Target, a transcription initiation factor IIB family protein: MYSARDQVENEEWLAELDRASSRLDVSRQVVSRAGDLFLTHLPDEERSKRAVLAASLYVATLTESERRSQGDVAEAMEVSRLTIQQRWKEILDSTGLEPPSW

Starting binder, a nanobody: QVQLVESGGGVVQPGRSLRLSCAASGSTSSINAMGWYRQAPGKQRELVASIYINTGYTNYADSVKGRFTISRDNSKNTMYLQMNSLKPEDTAVYYCYALYIRGRRPRRGNVEKYWGQGTQVTVSS

In silico complex, binder last:
Amino acid sequence: MYSARDQVENEEWLAELDRASSRLDVSRQVVSRAGDLFLTHLPDEERSKRAVLAASLYVATLTESERRSQGDVAEAMEVSRLTIQQRWKEILDSTGLEPPSW
Amino acid sequence: QVQLVESGGGVVQPGRSLRLSCAASGSTSSINAMGWYRQAPGKQRELVASIYINTGYTNYADSVKGRFTISRDNSKNTMYLQMNSLKPEDTAVYYCYALYIRGRRPRRGNVEKYWGQGTQVTVSS
């Protein structure tokens, strides 16, 4: 769960999510889910936020059935694919959602 | 530079509606997000709603979800806040804001916010 303060303190990251999501041509549903995942999983360190956001965006493409590859998400978020690979399962698991048959 | 001018505030009875407008002028092509904050007497300014320009993604405070709707008219550089089912606790000065991010990444000095002057909304019997 996240607060209104979390939204305020991370407005610039939500704007970055918006720009990256536009580059991936994903729907508002994916963007909304990615934002929720990011704000729910905010890391302790500011320097980790880009990585968590990228992984959240990747997971959102999976849960909303608008899959993009880890490589495409990594390019849009300007992180390495490894950055996403190292984090995405933890984000998915912590939501209580079951992984689809993949 | 961006200038923001709010309008549409007023005094209304509980249960009624108002629509706020925020007109943006100046260097508006670089805006990444727009939205509304409000500040009630004796309280801290709080986020009400935001709209993100590229995808149209919207974000709302829990207290206004289902009652308020933010929208944007790109042809007029104008953002709107439709406020339905107004309650006395919605009474506040409402501030329009716009957010810029220069470059590809948010960093110190790369993020700027611009604010309007505010418009009063009063909901009372």

The site is mostly helical, with acidic target residues Glu11, Glu12 and Asp18 near hydrophobic Leu14 and Val31. The binder's CDR2 loop covers the Asp18 region, its CDR3 loop reaches from target Glu11 to Glu78, and its framework meets target Gln7 and Val8.

All structures and outcomes here are computed predictions, not measurements. Numbering is sequential along each chain and follows no antibody scheme. Every change is made to the parent, the best binder so far.

## Round 1

Binder Gly56 grazes target Asp18 and Arg28, Tyr57 rests on target Val31 and Ser32, and Tyr97 brushes target Glu11. Is p.Gly56Gln + p.Tyr57Phe + p.Tyr97Trp a predicted upgrade for binding?

Result: No, it's a sideways move, and the parent stays. Gln56 remains peripheral and Trp97 lies against Glu11. Phe57 keeps the same partners, suggesting that the hydroxyl there matters little.

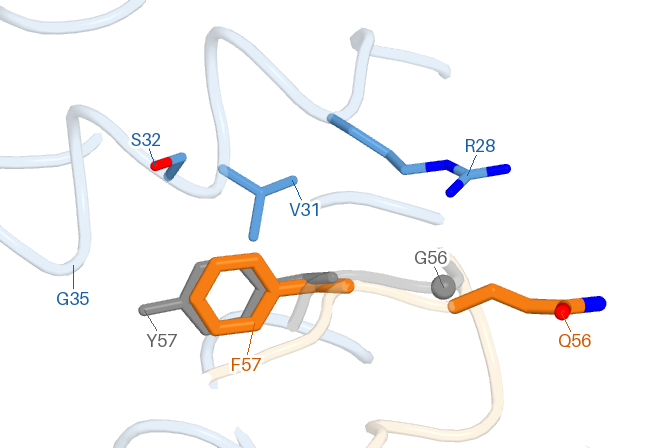
Changes p.Tyr57Phe + p.Gly56Gln, old side chains gray and new orange, with target Arg28, Val31 and Ser32 in blue. The close-ups each come from a single predicted structure, whose polar contacts are dashed; a bond that most other predictions lack is treated as absent in the text.

## Round 2

Binder Tyr57 covers target Val31, Leu99 meets target Glu11, and Arg104 salt-bridges target Glu78. If p.Tyr57Val + p.Leu99Tyr + p.Arg104Tyr were made, would you expect a stronger or weaker binder?

Result: Much weaker in the prediction, with no reliable pose. Crowding at position 99 or the loss of a ring or charge could be responsible.

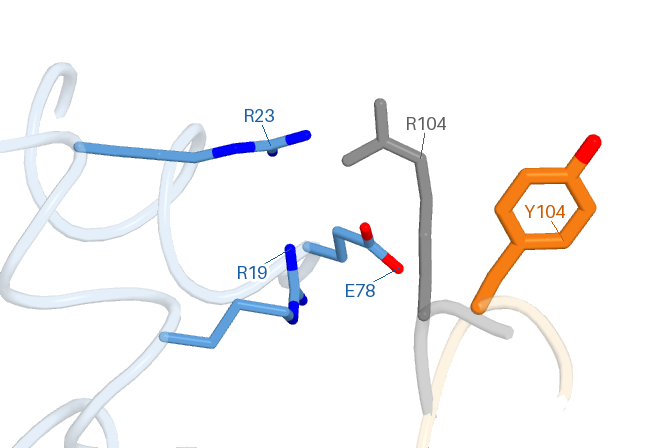
Change p.Arg104Tyr beside target Arg19, Arg23 and Glu78.

## Round 3

In CDR1, Asn32 skims target Ala15. In CDR2, Thr55 hydrogen-bonds to target Asp18 and nestles against Ser21, Ser22 and Val31. How is p.Asn32Phe + p.Thr55Lys predicted to fare against the parent?

Result: It fares far worse and cannot be placed confidently. Lysine may be too long for threonine's niche, though Phe32 could contribute.

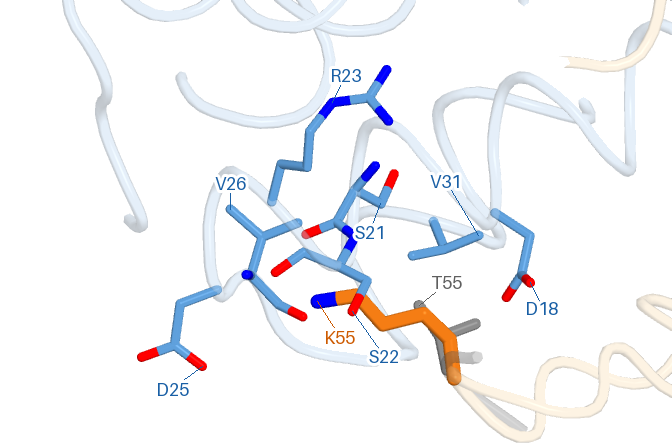
Change p.Thr55Lys, overlaid on the parent's pose, near target Asp18, Ser21 and Ser22.

## Round 4

Binder Asn54 hydrogen-bonds to target Asp18, while Tyr57 lies on target Val31 and Ser32. Would p.Asn54Asp + p.Tyr57Trp be a gain or a loss for predicted binding?

Result: A gain, and this becomes the parent. Trp57 additionally reaches target Leu14 and Leu17. That hydrophobic contact may outweigh placing Asp54, which keeps its backbone hydrogen bond, beside the like-charged Asp18.

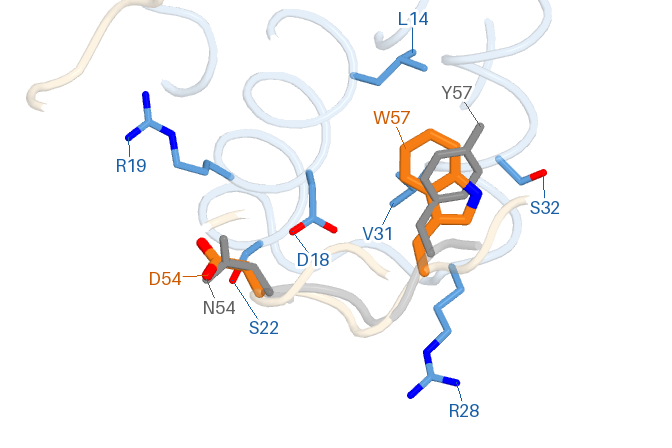
Changes p.Tyr57Trp + p.Asn54Asp with target Leu14, Asp18 and Val31.

## Round 5

Binder Asp54 adjoins target Asp18, Trp57 covers the hydrophobic patch, and Ile101 touches target Ala15 and Arg19. Is p.Asp54Leu + p.Trp57Tyr + p.Ile101Pro modelled as stronger or weaker than the parent?

Result: Neither, about on par, so it is set aside. Leu54 removes the charge conflict, but Tyr57 loses the target leucines and Pro101 makes no lasting contact. These effects may cancel.

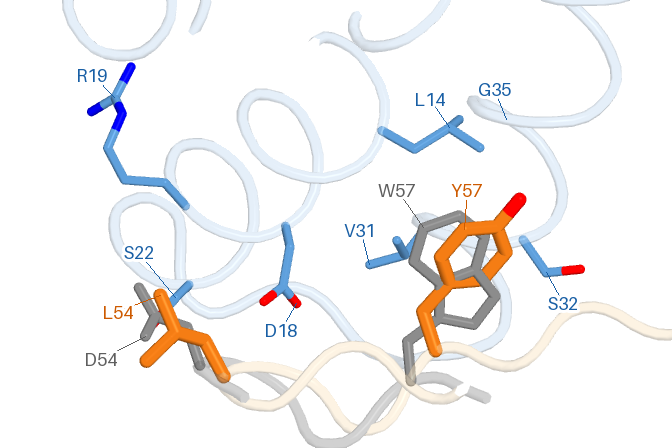
Changes p.Trp57Tyr + p.Asp54Leu with target Leu14, Asp18 and Val31.

## Round 6

Binder Tyr52 lies across target Leu14, Ala15 and Asp18. Binder Asn59 and Tyr97 hydrogen-bond to target Gln7 and Glu11, respectively. Is p.Tyr52Trp + p.Asn59Thr + p.Tyr97Thr a predicted upgrade?

Result: No, it's a large downgrade, without a dependable pose. Tryptophan may overfill its space, and the threonines may fall short of their partners.

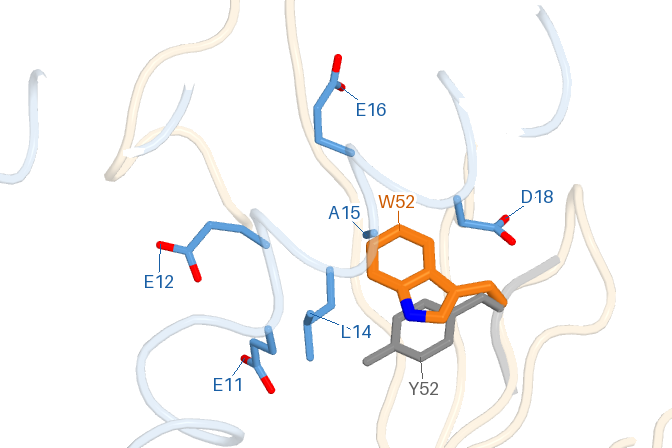
Change p.Tyr52Trp, overlaid on the parent's pose, near target Leu14, Ala15 and Asp18.

## Round 7

Binder Asn32 grazes target Ala15 and Arg19, and Val111 in CDR3 leans on target Glu12. If p.Asn32Asp + p.Val111Ser were made, would predicted binding be stronger or weaker?

Result: Neither; it is comparable, and the parent stays. Ser111 hydrogen-bonds to Glu12, but bonds elsewhere to target Gln7 and Glu11 disappear, perhaps offsetting it.

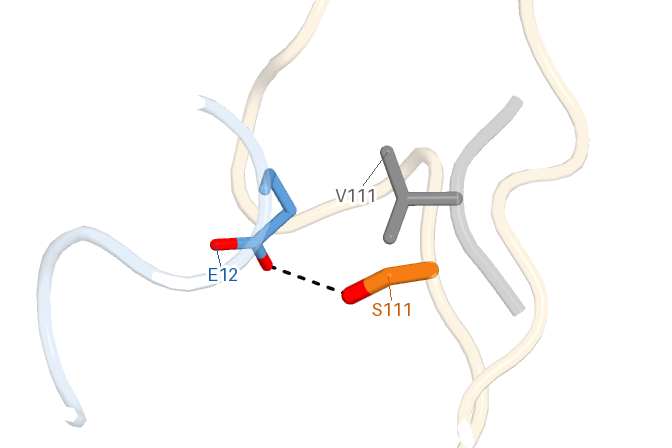
Change p.Val111Ser beside target Glu12.

## Round 8

Binder Arg105 sits near the like-charged target Arg50 and bonds to the backbone of target Glu78. Binder Lys113 has no regular partner. How does p.Arg105Glu + p.Lys113Arg fare in the prediction?

Result: It fares about equally and is not kept. Glu105 salt-bridges Arg50, and Arg113 pairs with target Glu12. Such pairs may barely repay the cost of displacing water.

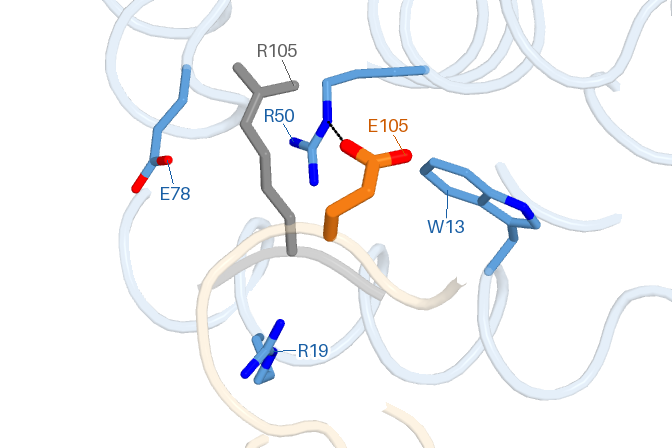
Change p.Arg105Glu with target Trp13, Arg50 and Glu78.

## Round 9

Binder Gly56 skims target Asp18, Tyr97 hydrogen-bonds to target Glu11, and Arg104 pairs with target Glu78. Would p.Gly56Tyr + p.Tyr97Arg + p.Arg104His be a computed gain or loss?

Result: A loss. His104 gives up Glu78 and the bond to target Gln7 goes, yet binder Arg97 and Arg105 gain salt bridges to Glu11 and Glu78. The contacts leave the cause unclear.

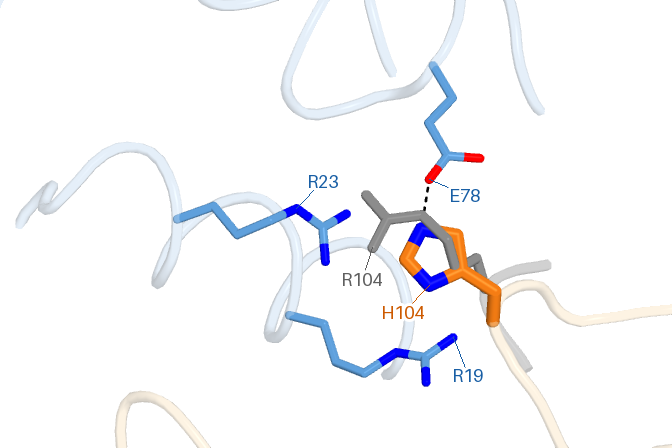
Change p.Arg104His beside target Arg19, Arg23 and Glu78.

## Round 10

Binder Asp54 faces target Asp18, and Val111 touches target Glu12. Is p.Asp54Leu + p.Val111Ser predicted to be a stronger or weaker binder than the parent?

Result: Stronger, and both changes carry forward. Leu54 fits against target Asp18, Arg19 and Ser22, while Ser111 hydrogen-bonds to Glu12. Relief of charge repulsion plausibly helps, though neither change is tested alone.

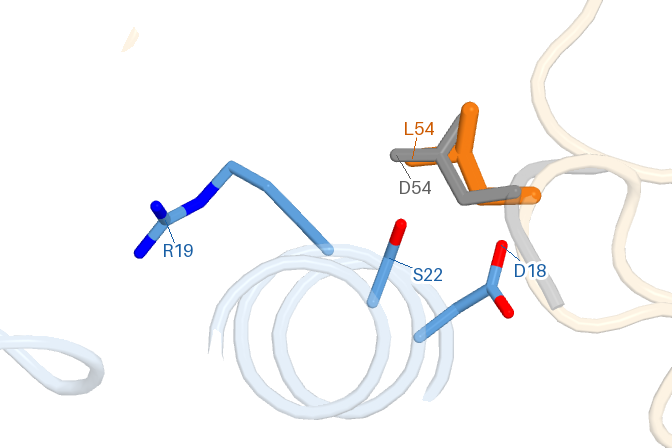
Change p.Asp54Leu with target Asp18, Arg19 and Ser22.

## Round 11

Binder Tyr52 covers target Leu14 and Ala15, Leu99 meets target Glu11, and Ser111 bonds to target Glu12. Is p.Tyr52Asn + p.Leu99Phe + p.Ser111Gly an upgrade for predicted binding?

Result: No, it's a steep downgrade, and no trustworthy pose emerges. Losing the ring at 52 or adding bulk at 99 may spoil the fit.

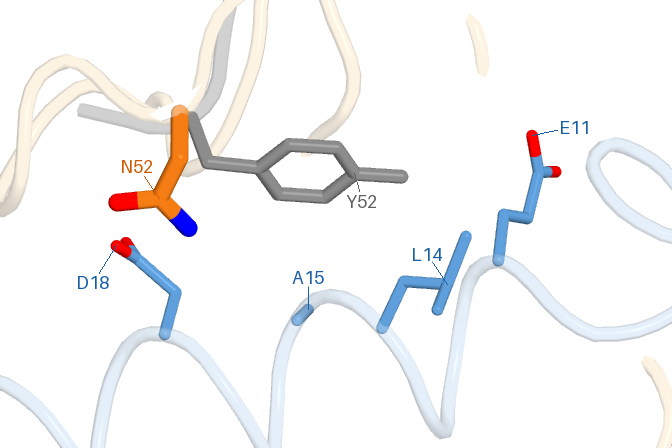
Change p.Tyr52Asn, overlaid on the parent's pose, near target Leu14, Ala15 and Asp18.

## Round 12

Binder Trp57 spans the hydrophobic patch. In CDR3, Arg107 brushes target Glu12 and Glu46, while binder Glu112 lacks a steady partner. If p.Trp57Tyr + p.Arg107Gly + p.Glu112Tyr were made, would you expect stronger or weaker binding?

Result: Stronger in the prediction, making this the parent. Tyr57 keeps target Leu14 but loses Leu17, and Tyr112 finds no stable contact. The backbones of binder Gly107, Gly109 and Asn110 now hydrogen-bond to Glu12, and that of Tyr60 to target Gln7. Glycine's flexibility may let CDR3 curl around the carboxylate, although its contribution is not isolated.

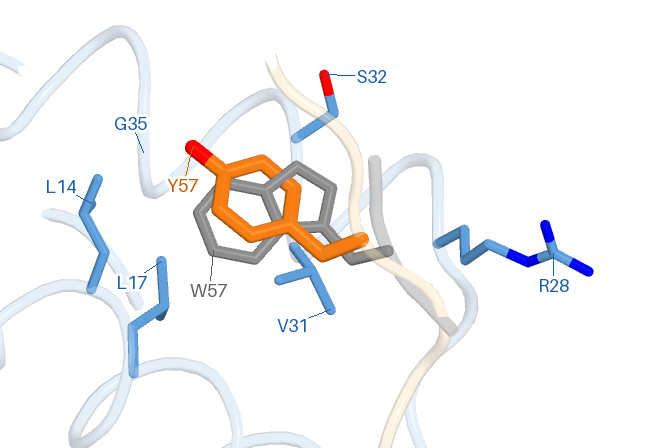
Change p.Trp57Tyr with target Leu14, Leu17, Val31 and Ser32.

## Round 13

Binder Asn32 grazes target Ala15 and Asp18, Ile101 presses on target Glu12, and Tyr112 is unengaged. How is p.Asn32Asp + p.Ile101Val + p.Tyr112Glu predicted to fare?

Result: About equally, so the parent stays. Val101 still reaches Glu12 and the other two remain peripheral, suggesting that Tyr112 matters little to the previous gain.

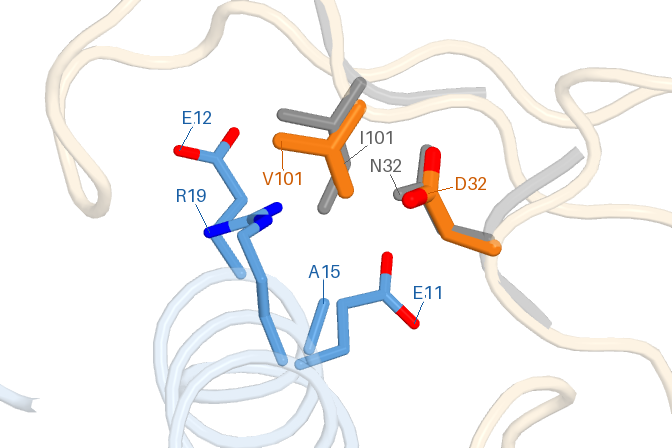
Changes p.Ile101Val + p.Asn32Asp with target Glu12, Ala15 and Arg19.

## Round 14

Binder Leu54 contacts target Asp18, Arg19 and Ser22. Binder Tyr57 covers the hydrophobic patch, and Arg108's backbone bonds to target Glu12. Would p.Leu54Ser + p.Tyr57Trp + p.Arg108Pro be a predicted gain or loss?

Result: A loss, even though Trp57 regains target Leu17. Ser54 adds a hydrogen bond to Asp18 but leaves Arg19 and Ser22. Pro108, lacking a backbone NH, cannot donate to Glu12. Either deficit could matter.

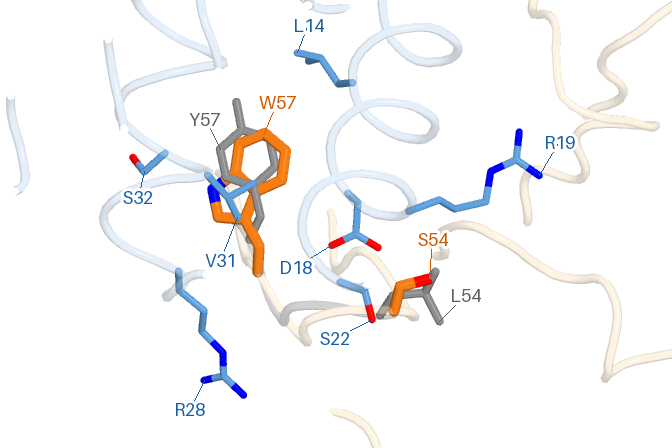
Changes p.Tyr57Trp + p.Leu54Ser with target Leu14, Asp18 and Ser22.

## Round 15

In CDR3, Leu99 and Ile101 rest on target Glu11 and Glu12, respectively, and binder Arg105 just reaches Glu12. Is p.Leu99Ser + p.Ile101Lys + p.Arg105Lys modelled as a stronger or weaker binder?

Result: Far weaker. Ser99 and Lys105 hold no lasting contact, and Lys101 only grazes target Glu16. Added positive charge apparently cannot replace close packing, even on this acidic surface.

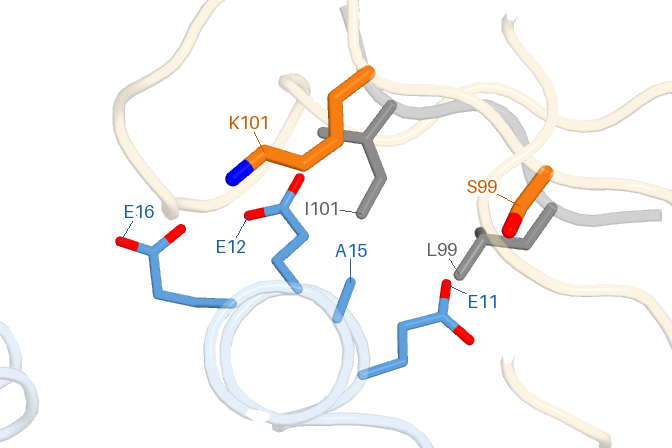
Changes p.Ile101Lys + p.Leu99Ser with target Glu11, Glu12 and Glu16.

## Round 16

Binder Ile101 touches target Glu12, and Pro106 sits against target Glu12, Trp13 and Glu16. Is p.Ile101Phe + p.Pro106Ala a predicted upgrade?

Result: No, it's a large downgrade. Phe101 adds target Glu11 and Ala15, and Ala106 keeps proline's partners, so local contacts do not explain it. A bulkier or looser loop may shift the binder, consistent with contacts lost at target Gln7 and Asp18.

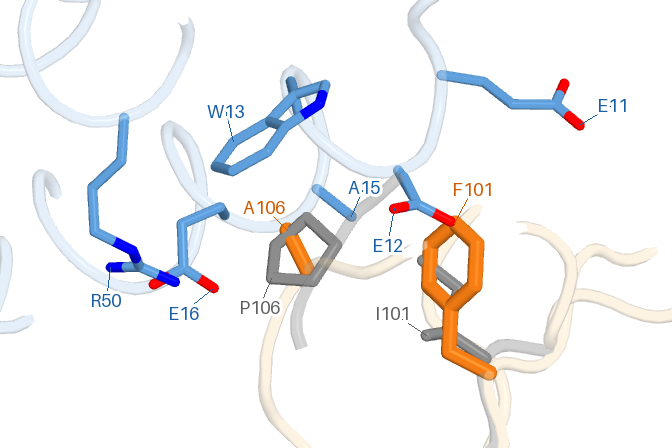
Changes p.Pro106Ala + p.Ile101Phe with target Glu12, Trp13 and Ala15.

## Round 17

Binder Arg104 and Lys113 salt-bridge target Glu78 and Glu11, respectively, and binder Asn110's backbone bonds to target Glu12. If p.Arg104Phe + p.Asn110His + p.Lys113Gly were made, would computed binding be stronger or weaker?

Result: Much weaker, with the pose left uncertain. Removing both positive charges may cost too much attraction, though His110 could also disturb the loop.

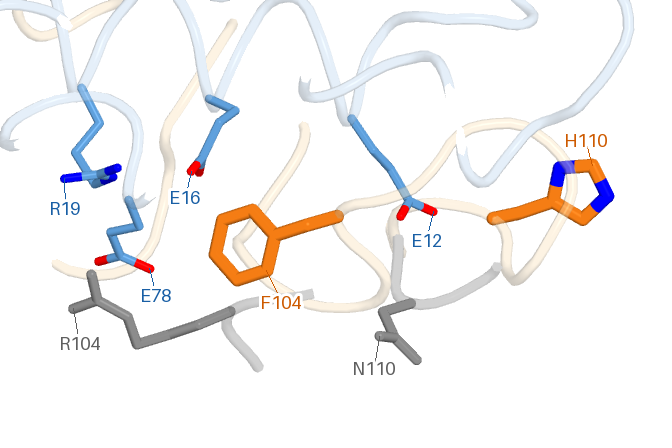
Changes p.Arg104Phe + p.Asn110His, overlaid on the parent's pose, near target Glu12 and Glu78.

## Round 18

Binder Arg104 pairs with target Glu78 but lies near target Arg19, and Ser111's backbone bonds to target Glu12. How does p.Arg104Thr + p.Ser111Gly fare in the prediction?

Result: It fares about equally, and the parent stays. Thr104 merely brushes target Arg50, and Gly111 skims Glu12. Reduced repulsion from Arg19 may balance the lost salt bridge.

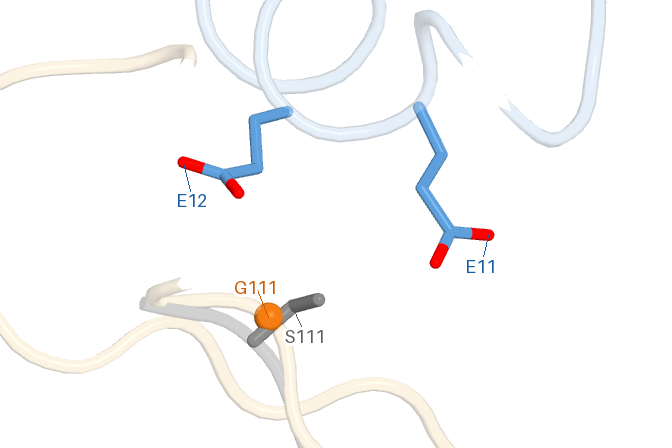
Change p.Ser111Gly beside target Glu11 and Glu12.

## What the target wants

The best design comes from round 12 and is predicted to bind far better than the start. It carries p.Asn54Leu + p.Arg107Gly + p.Val111Ser + p.Glu112Tyr.

Final sequence: QVQLVESGGGVVQPGRSLRLSCAASGSTSSINAMGWYRQAPGKQRELVASIYILTGYTNYADSVKGRFTISRDNSKNTMYLQMNSLKPEDTAVYYCYALYIRGRRPGRGNSYKYWGQGTQVTVSS

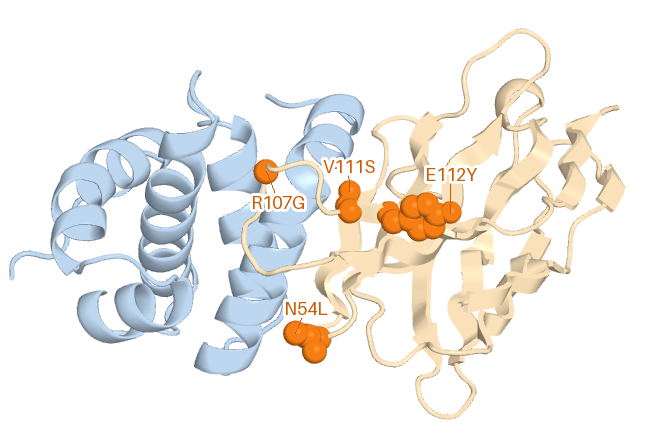
The final complex, target pale blue and binder pale orange, with side chains that differ from the start as orange spheres.

Because the changes come in groups, preferences at single positions are inferences. In CDR2, the predictions favor Tyr52 over target Leu14 and Ala15, uncharged Leu54 and compact Thr55 at target Asp18, and an aromatic ring at 57 against target Val31.

In CDR3, they favor Leu99, isoleucine or valine at 101, Pro106, and a turn containing Gly107 whose backbone surrounds target Glu12. Binder Lys113 supplies a countercharge for target Glu11. Binder positions 32, 111 and 112 allow some variation, and the salt bridge from 104 appears dispensable.

The predictions argue against resizing binder residues 52 or 99, lysine at 55 or 101, aromatic rings at 101 or 104, and proline at 108. Overall, they favor close fit and backbone hydrogen bonds over additional salt bridges.